Researcher: The target is a bacterial peptidase M15A C-terminal domain-containing protein.

Target sequence: MKRSELLAEVQKNFKITELVCPHVYQRDGEKAWRYFSNEFLETLVAIRNILGLPMTINNWVGGGQYSQRGLRCNICDLVASKTRSGLLYVSAHMLAQGFDFSTTIPSHNVREILKKNASKLPYPIRLEKDTSWVHVDLYRVDDKKKITEFNG

Starting minibinder: MDKFKKDLEEFLSSQIELNPENREVMEKAVDAGIKKYSKEDLDDDDELFVKVQFFVLRALLAYNASR

In silico complex, binder last:
């Protein structure tokens, strides 16, 4: 599948402002799509199709409270507090390989749905356990498992 | 290619707090990543950008872990 076709498929349900922090959007606008791998974009589409529900990632554009559920930069609050001179702090979110979301159903139910439908995922993922949101990433995955659960 | 490299370094600088040491690591890794992935039959510059981006971030992670 060509990248342009994949982006068009993603954009049926997602805007770039839902996937990046305000700092990245202010700098790059729509050009920020270039930061996401085909694997990430395919995974996002697959999860949306598995769930069949709207996914709330970021909502800061409309005045909502979520601004760091997608790609985070080094001045975002969740990152800046851990960054020190000479030390690199990197999370899946900083690599454009992770996202957090919620839906209209409880997050533990969403995680169970994803685990029951793991064969529909195009690539291995990690799921964070026991959070009130759902965290998915392709960072440090086990290539032999579609889903690896981890504690945050 | 000069614009590509500039854009990539600007992005990486926004993701990573840089000092002279890790900036040098980043710049060397960008050059190496471009050289490595420019040999592949890629569809467009955005595919190259993503591959080099991940190559560089992994190199910086490895550097930080070795300190």
């Amino acid at each position: 599948m060509k990248r342009s076709e994949l982006l068009a498929e993603v954009q049926k349900n997602f805007k770039i402002t839902e996937l990046v922090c305000p700092h990245v959007y202010q700098r790059d606008g729509e050009k920020a799509w270039r930061y996401f791998s085909n694997e990430f974009l395919e995974t996002l589409v697959a999860i949306r199709n598995i769930l069949g529900l709207p996914m709330t990632i970021n909502n800061w554009v409309g005045g909502g409270q979520y601004s760091q559920r997608g790609l985070r930069c080094n001045i975002c609050d969740l990152v800046a507090s851990k960054t020190r001179s000479g030390l690199l702090y990197v999370s899946a979110h900083m690599l454009a390989q992770g996202f957090d979301f919620s839906t209209t159903i409880p997050s533990h139910n969403v995680r169970e749905i994803l685990k029951k439908n793991a064969s529909k995922l195009p690539y291995p993922i990690r799921l964070e356990k026991d959070t009130s949101w759902v965290h998915v990433d392709l960072y440090r995955v086990d290539d032999k498992k579609k889903i690896t659960e981890f504690n945050g | 290619m000069d614009k590509f490299k500039k854009d990539l370094e600007e992005f990486l600088s926004s993701q990573i707090e840089l000092n002279p040491e890790n900036r040098e690591v980043m710049e060397k890794a960008v050059d190496a990543g471009i050289k490595k992935y420019s040999k592949e039959d890629l569809d467009d510059d955005d595919e190259l950008f993503v591959k080099v981006q991940f190559f560089v971030l992994r190199a910086l992670l490895a550097y930080n872990a070795s300190r």

Modeller: Every structure and binding outcome here is a computed prediction, not a measurement.

Researcher: Take D46Q/L61M/R67Q. The binder's Asp46 forms a salt bridge with target Arg34, Leu61 rests on target Val90, and Arg67 hydrogen-bonds to the target's Gly86 backbone. Does this help or hurt?

Modeller: It hurts predicted binding, and no reliable pose emerges. Glutamine lacks the charge to pair with Arg34, which may contribute.

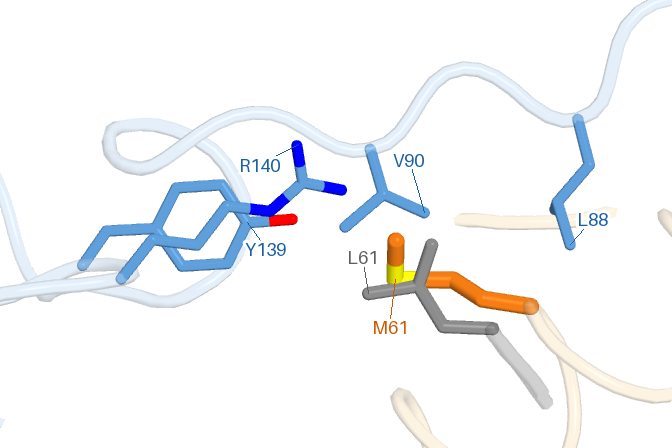
L61M near target Val90, with the old side chain gray, the new one orange and target residues blue. These views use one predicted model apiece and draw its polar contacts as dashes; the text counts only contacts that most of the models share.

Researcher: F49E/V50Q/L57T/R67E changes Arg67 and the binder residues lying against target Arg34 and Tyr35 (Phe49), Ser37 (Val50) and Leu95 (Leu57). How does binding shift?

Modeller: Downward, by prediction, with placement uncertain. Making three nonpolar contacts polar probably removes useful hydrophobic burial.

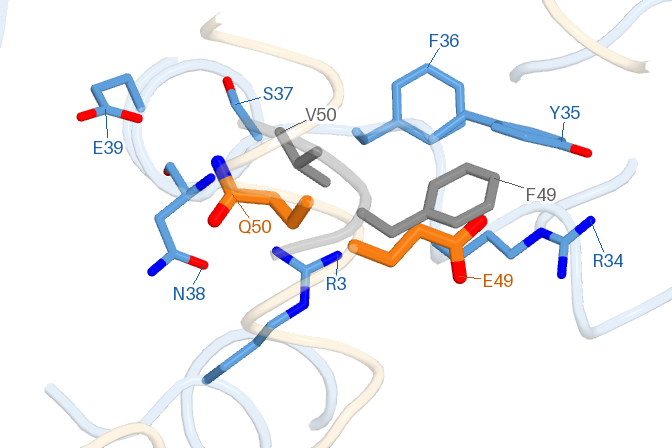
V50Q and F49E near target Arg34, Tyr35 and Ser37.

Researcher: In S14G/D44S/E47Q/L61Q, binder Ser14 hydrogen-bonds to target Arg27 and Asn74, Leu61 meets target Val90, and the two acids lack steady contacts. Weaker or stronger?

Modeller: Predicted stronger, so this becomes the incumbent. Gly14 retains only the backbone-to-backbone bond with Asn74, and Gln61 stays on Val90. Gln47 reaches target Asn38, Ser44 grazes target Arg3, and binder Val50 adds target Tyr35. Binder Asp46 gains a salt bridge with Arg3, perhaps aided by losing its acidic neighbors.

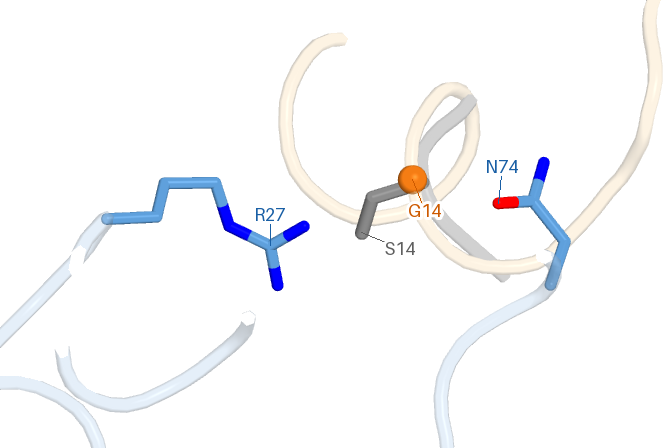
S14G beside target Arg27 and Asn74.

Researcher: Next is E17D/Q53E/L60A/Q61N. On the target, Glu17 touches Thr83, Gln53 bonds to the Leu95 backbone, Leu60 brushes Leu88, and Gln61 meets Val90. Does it cost anything?

Modeller: Yes, much predicted binding is lost, with no dependable pose. Glutamate cannot normally donate a hydrogen bond as glutamine can, and the shorter side chains may leave gaps.

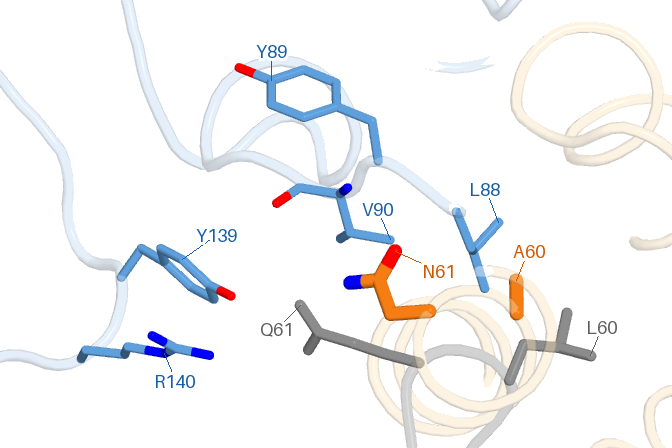
Q61N and L60A, laid onto the incumbent's pose, near target Leu88 and Val90.

Researcher: For D7W/F11Y/G14Q/F49E, the target partners are Arg34 for Asp7, Tyr35 and Leu71 for Phe11, Asn74 for Gly14, and Arg34 and Tyr35 for Phe49. True or false: it binds less tightly than the incumbent?

Modeller: True, it is predicted far weaker and has no clear placement. Removing a salt bridge while altering both rings against Tyr35 offers several possible causes.

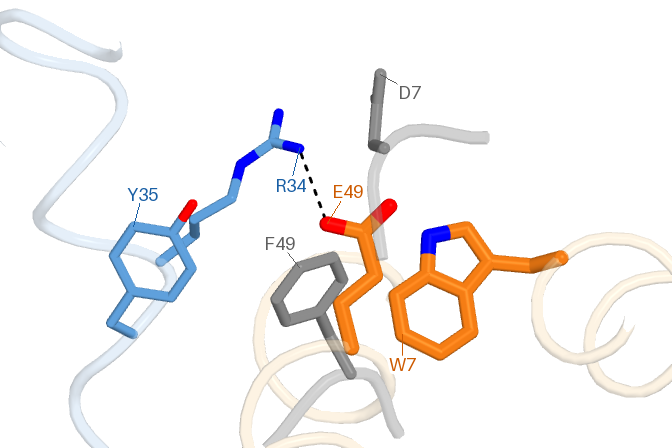
F49E and D7W near target Arg34 and Tyr35.

Researcher: I16V/D46F/Q47K/F49L alters Phe49 again, plus Ile16 on target Asn74 and Leu88, Asp46 between target Arg3 and Arg34, and Gln47 on target Asn38. Help or harm?

Modeller: Heavy predicted harm, without a trustworthy pose. Dropping an acid and adding lysine near two arginines looks electrostatically unfavorable.

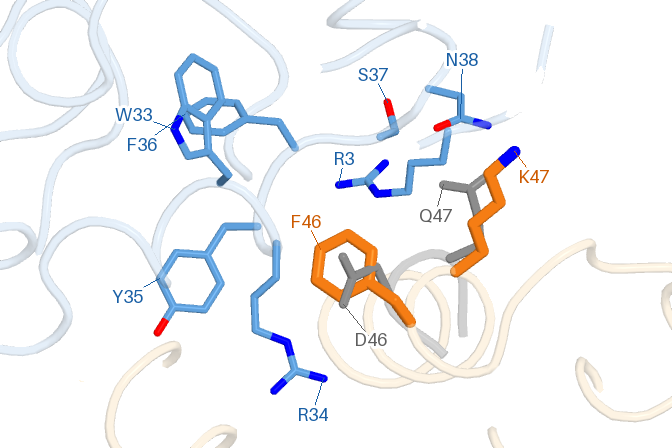
D46F and Q47K, laid onto the incumbent's pose, near target Arg3, Arg34 and Asn38.

Researcher: In E17L/Q47S/R58Q/L60W, Glu17 contacts target Thr83, Gln47 meets target Asn38, Leu60 skims target Leu88, and Arg58 has no steady partner. Which way does binding move?

Modeller: Sharply down in the prediction, and the pose is unresolved. These modest contacts don't explain so large a drop.

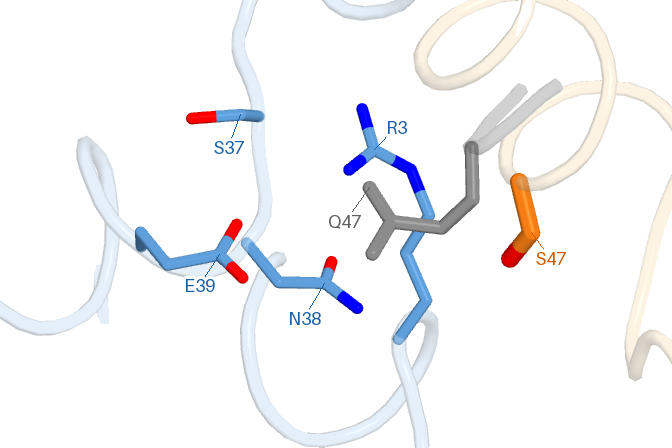
Q47S near target Asn38.

Researcher: Consider Q15E/F54L/L57K. Binder Gln15 bonds to the target's Arg72 and Met94 backbones and lies against its Cys73, while Phe54 and Leu57 cover its Leu95. Stronger or weaker?

Modeller: Much weaker, as modelled, with no convincing pose. Glutamate would lose the amide's hydrogen-bond donor, and lysine would bring charge to a greasy patch.

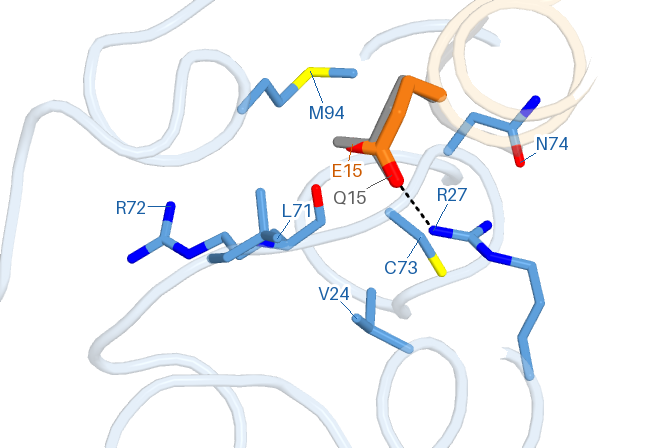
Q15E near target Arg72, Cys73 and Met94.

Researcher: With F4L/E9I/E17I, Phe4 scarcely reaches target Arg34, Glu9 has no regular contact, and Glu17 touches target Thr83. Is there a cost?

Modeller: No, predicted binding holds, and the incumbent stays. Leu4 and Ile9 remain peripheral, and Ile17 adds contact with target Asn74. Binder Gly14 gains a bond to Asn74 while Val50 loses target Tyr35, so small effects may cancel.

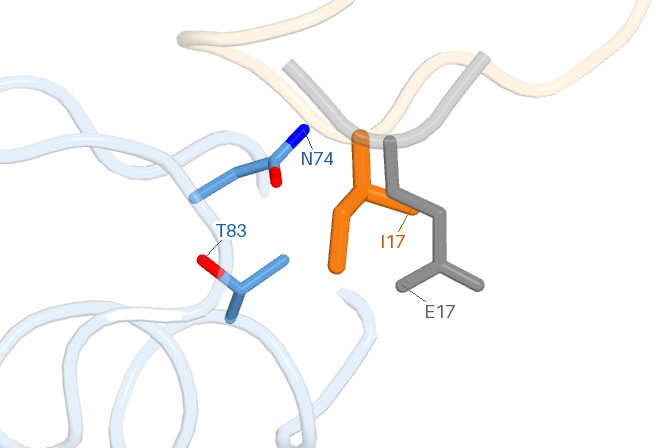
E17I beside target Asn74 and Thr83.

Researcher: S44Y/D46V/F54Y replaces Ser44, which grazes target Arg3, Asp46, which pairs with target Arg3 and Arg34, and Phe54, on target Leu95. True or false: binding loosens?

Modeller: True, greatly so in the prediction, and the docking is uncertain. Valine cannot form either salt bridge, making it a plausible cause.

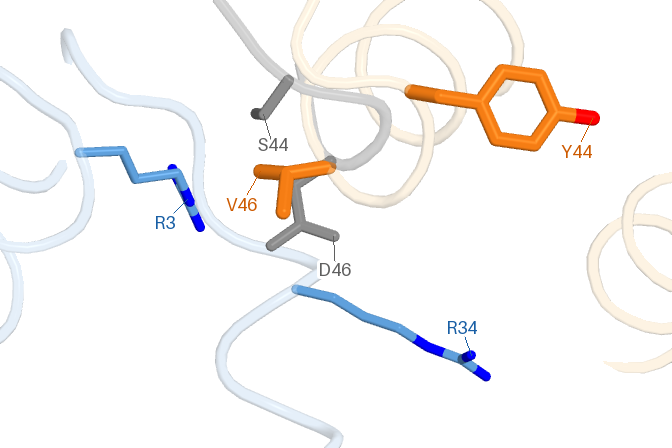
D46V and S44Y near target Arg3 and Arg34.

Researcher: G14S/L42P/S44D/Q47E restores three starting residues and changes Leu42, which has no steady contact. Gly14, Ser44 and Gln47 currently meet target Asn74, Arg3 and Asn38, respectively. Does that help or hurt?

Modeller: It is predicted to hurt, leaving no reliable pose. The reversals may undo the earlier gain, or proline may distort the binder's loop.

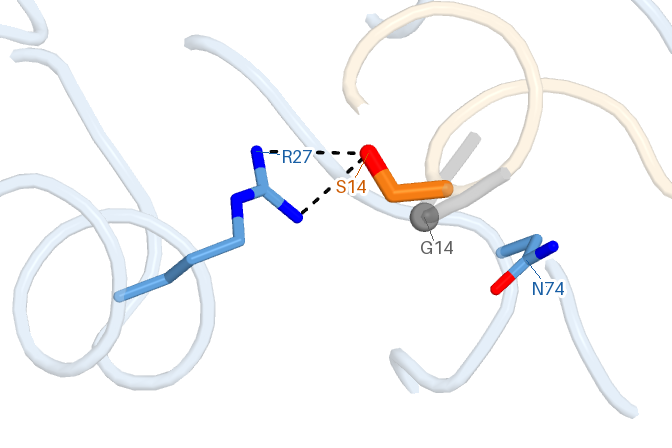
G14S beside target Arg27 and Asn74.

Researcher: F11L/G14N/D45E/F49Y changes both binder rings on target Tyr35, Gly14 at target Asn74, and Asp45 at the fringe of target Arg34. How does binding respond?

Modeller: Predicted binding falls steeply, and placement is unclear. The Tyr35 region may be particular about shape, though the larger residue at binder position 14 could also matter.

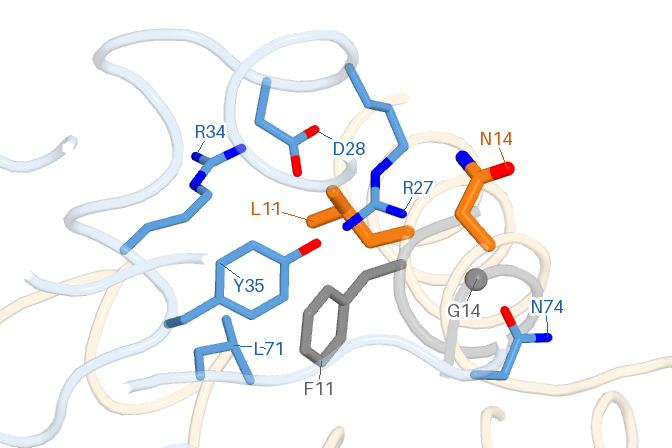
G14N and F11L near target Tyr35, Leu71 and Asn74.

Researcher: Now E17D/F54R/L57G/N64H. On the target, Glu17 touches Thr83, Phe54 and Leu57 share Leu95, and Asn64 rests on Leu88. Weaker or stronger?

Modeller: Neither, by prediction, so the incumbent remains. Gly57 hardly reaches Leu95, but Arg54 bonds to target Ser37 and lies against target Gln97. Asp17 bonds to target Asn74, His64 keeps Leu88, and binder Gly14 and Ile16 add contacts. These gains may offset the lost packing.

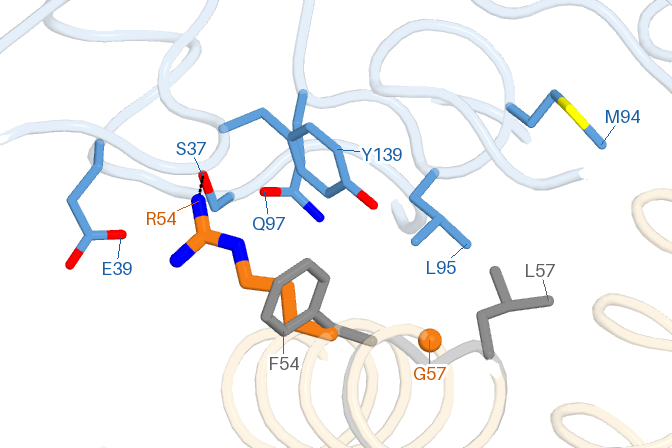
F54R and L57G near target Ser37, Leu95 and Gln97.

Researcher: Q15A/D46L/F54W replaces Gln15, bonded to the target's Arg72 and Met94 backbones, Asp46, paired with its Arg3 and Arg34, and Phe54, on its Leu95. Do we lose anything?

Modeller: Yes, a great deal of predicted binding, with no credible pose. Alanine and leucine can supply none of those polar interactions, which probably matters.

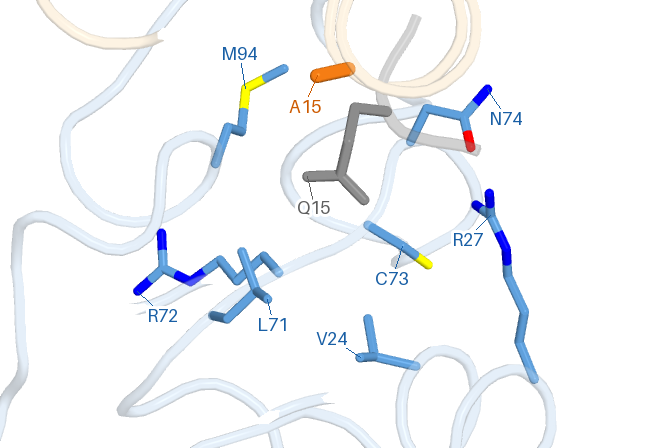
Q15A near target Arg72, Cys73 and Met94.

Researcher: In D45E/Q53M/L57M/R58E, Asp45 brushes target Arg34, Gln53 bonds to the target's Leu95 backbone, Leu57 rests on Leu95, and Arg58 lacks a steady partner. True or false: it binds less tightly?

Modeller: False, it is predicted to bind far more tightly and becomes the incumbent. The longer Glu45 forms a salt bridge with Arg34. Met57 spans target Val90 and Leu95, Met53 lightly touches target Tyr35 and Leu95, and binder Phe54 leaves Leu95. Glu58 has no steady contact. Better charge pairing and flexible nonpolar packing may both contribute.

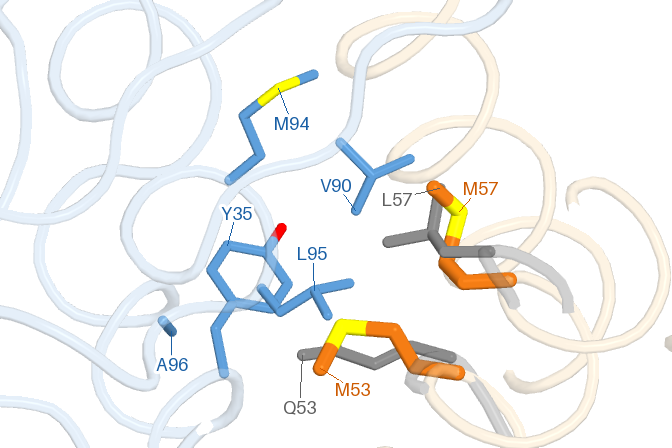
L57M and Q53M near target Tyr35, Val90 and Leu95.

Researcher: Take F11Y/F49Y/F54W. On the target, Phe11 covers Tyr35 and Leu71, Phe49 covers Arg34 and Tyr35, and Phe54 now meets Gln97. Helpful or harmful?

Modeller: Very harmful to predicted binding. Tyr11 trades Leu71 for target Arg27, and binder Gln15 loses its bond to target Met94. Yet Tyr49 keeps its partners, Trp54 adds target Ser37 and Leu95, and binder Glu58 bonds to target Tyr139. The new contacts apparently cannot compensate for disturbing the binder's first helix.

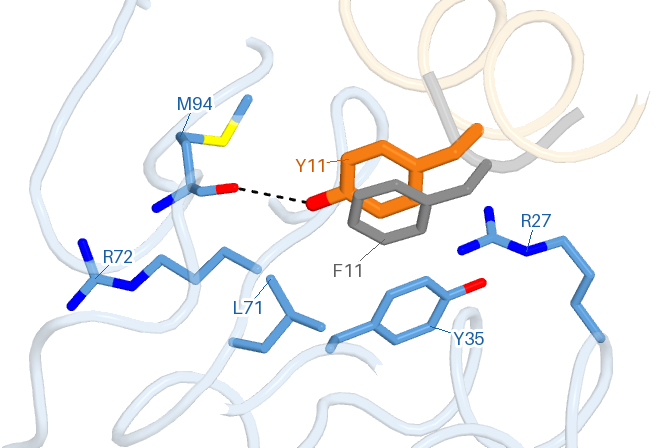
F11Y near target Arg27, Tyr35 and Leu71.

Researcher: In E17I/N19T/F54Y, Glu17 skims target Asn74 and Thr83, Asn19 has no steady contact, and Phe54 lies on target Gln97. Does binding shift?

Modeller: It shifts upward in the prediction, making this the incumbent. All three positions keep the same contacts, so those don't explain the gain. F54Y also appeared in the much weaker S44Y/D46V/F54Y, which suggests its companions were the trouble there.

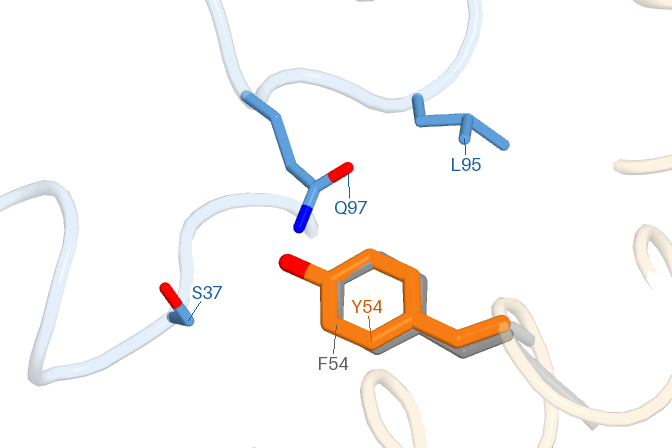
F54Y near target Ser37, Leu95 and Gln97.

Researcher: Which design is best overall?

Modeller: That variant, which carries S14G/E17I/N19T/D44S/D45E/E47Q/Q53M/F54Y/L57M/R58E/L61Q. It has a confidently modelled interface and is predicted to bind far better than the start.

Final sequence: MDKFKKDLEEFLSGQIILTPENREVMEKAVDAGIKKYSKEDLDSEDQLFVKVMYFVMEALQAYNASR

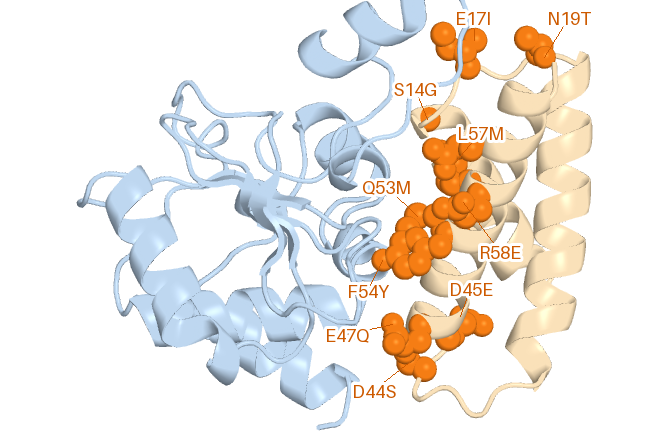
The final complex, with the target pale blue, the binder pale orange and side chains that differ from the start as orange spheres.

Researcher: What does this target want from a binder?

Modeller: Changes always came in groups, so single-position lessons are inferences. The predictions favor acids facing the target's arginines: binder Asp7, Glu45 and Asp46 at Arg34, Asp46 also at Arg3, and Glu58, which pairs with Arg140 in the final model.

They favor binder Phe11 and Phe49 against target Tyr35, and nonpolar side chains such as Met53 and Met57 over the target's Leu95 and Val90 patch. Binder Gln15 supplies an amide for the target's Arg72 and Met94 backbones, while Gly14 and Ile16 hold target Asn74 through their own backbones. Glutamines at binder positions 47 and 61 suit target Asn38 and the Val90 and Arg140 region. Positions 17 and 54 accept more varied chemistry.

The predictions argue against replacing binder Phe11, Gln15, Asp46 or Phe49, or enlarging Gly14. Every variant that did so has weaker modelled binding, even those swapping phenylalanine for tyrosine at 11 or 49.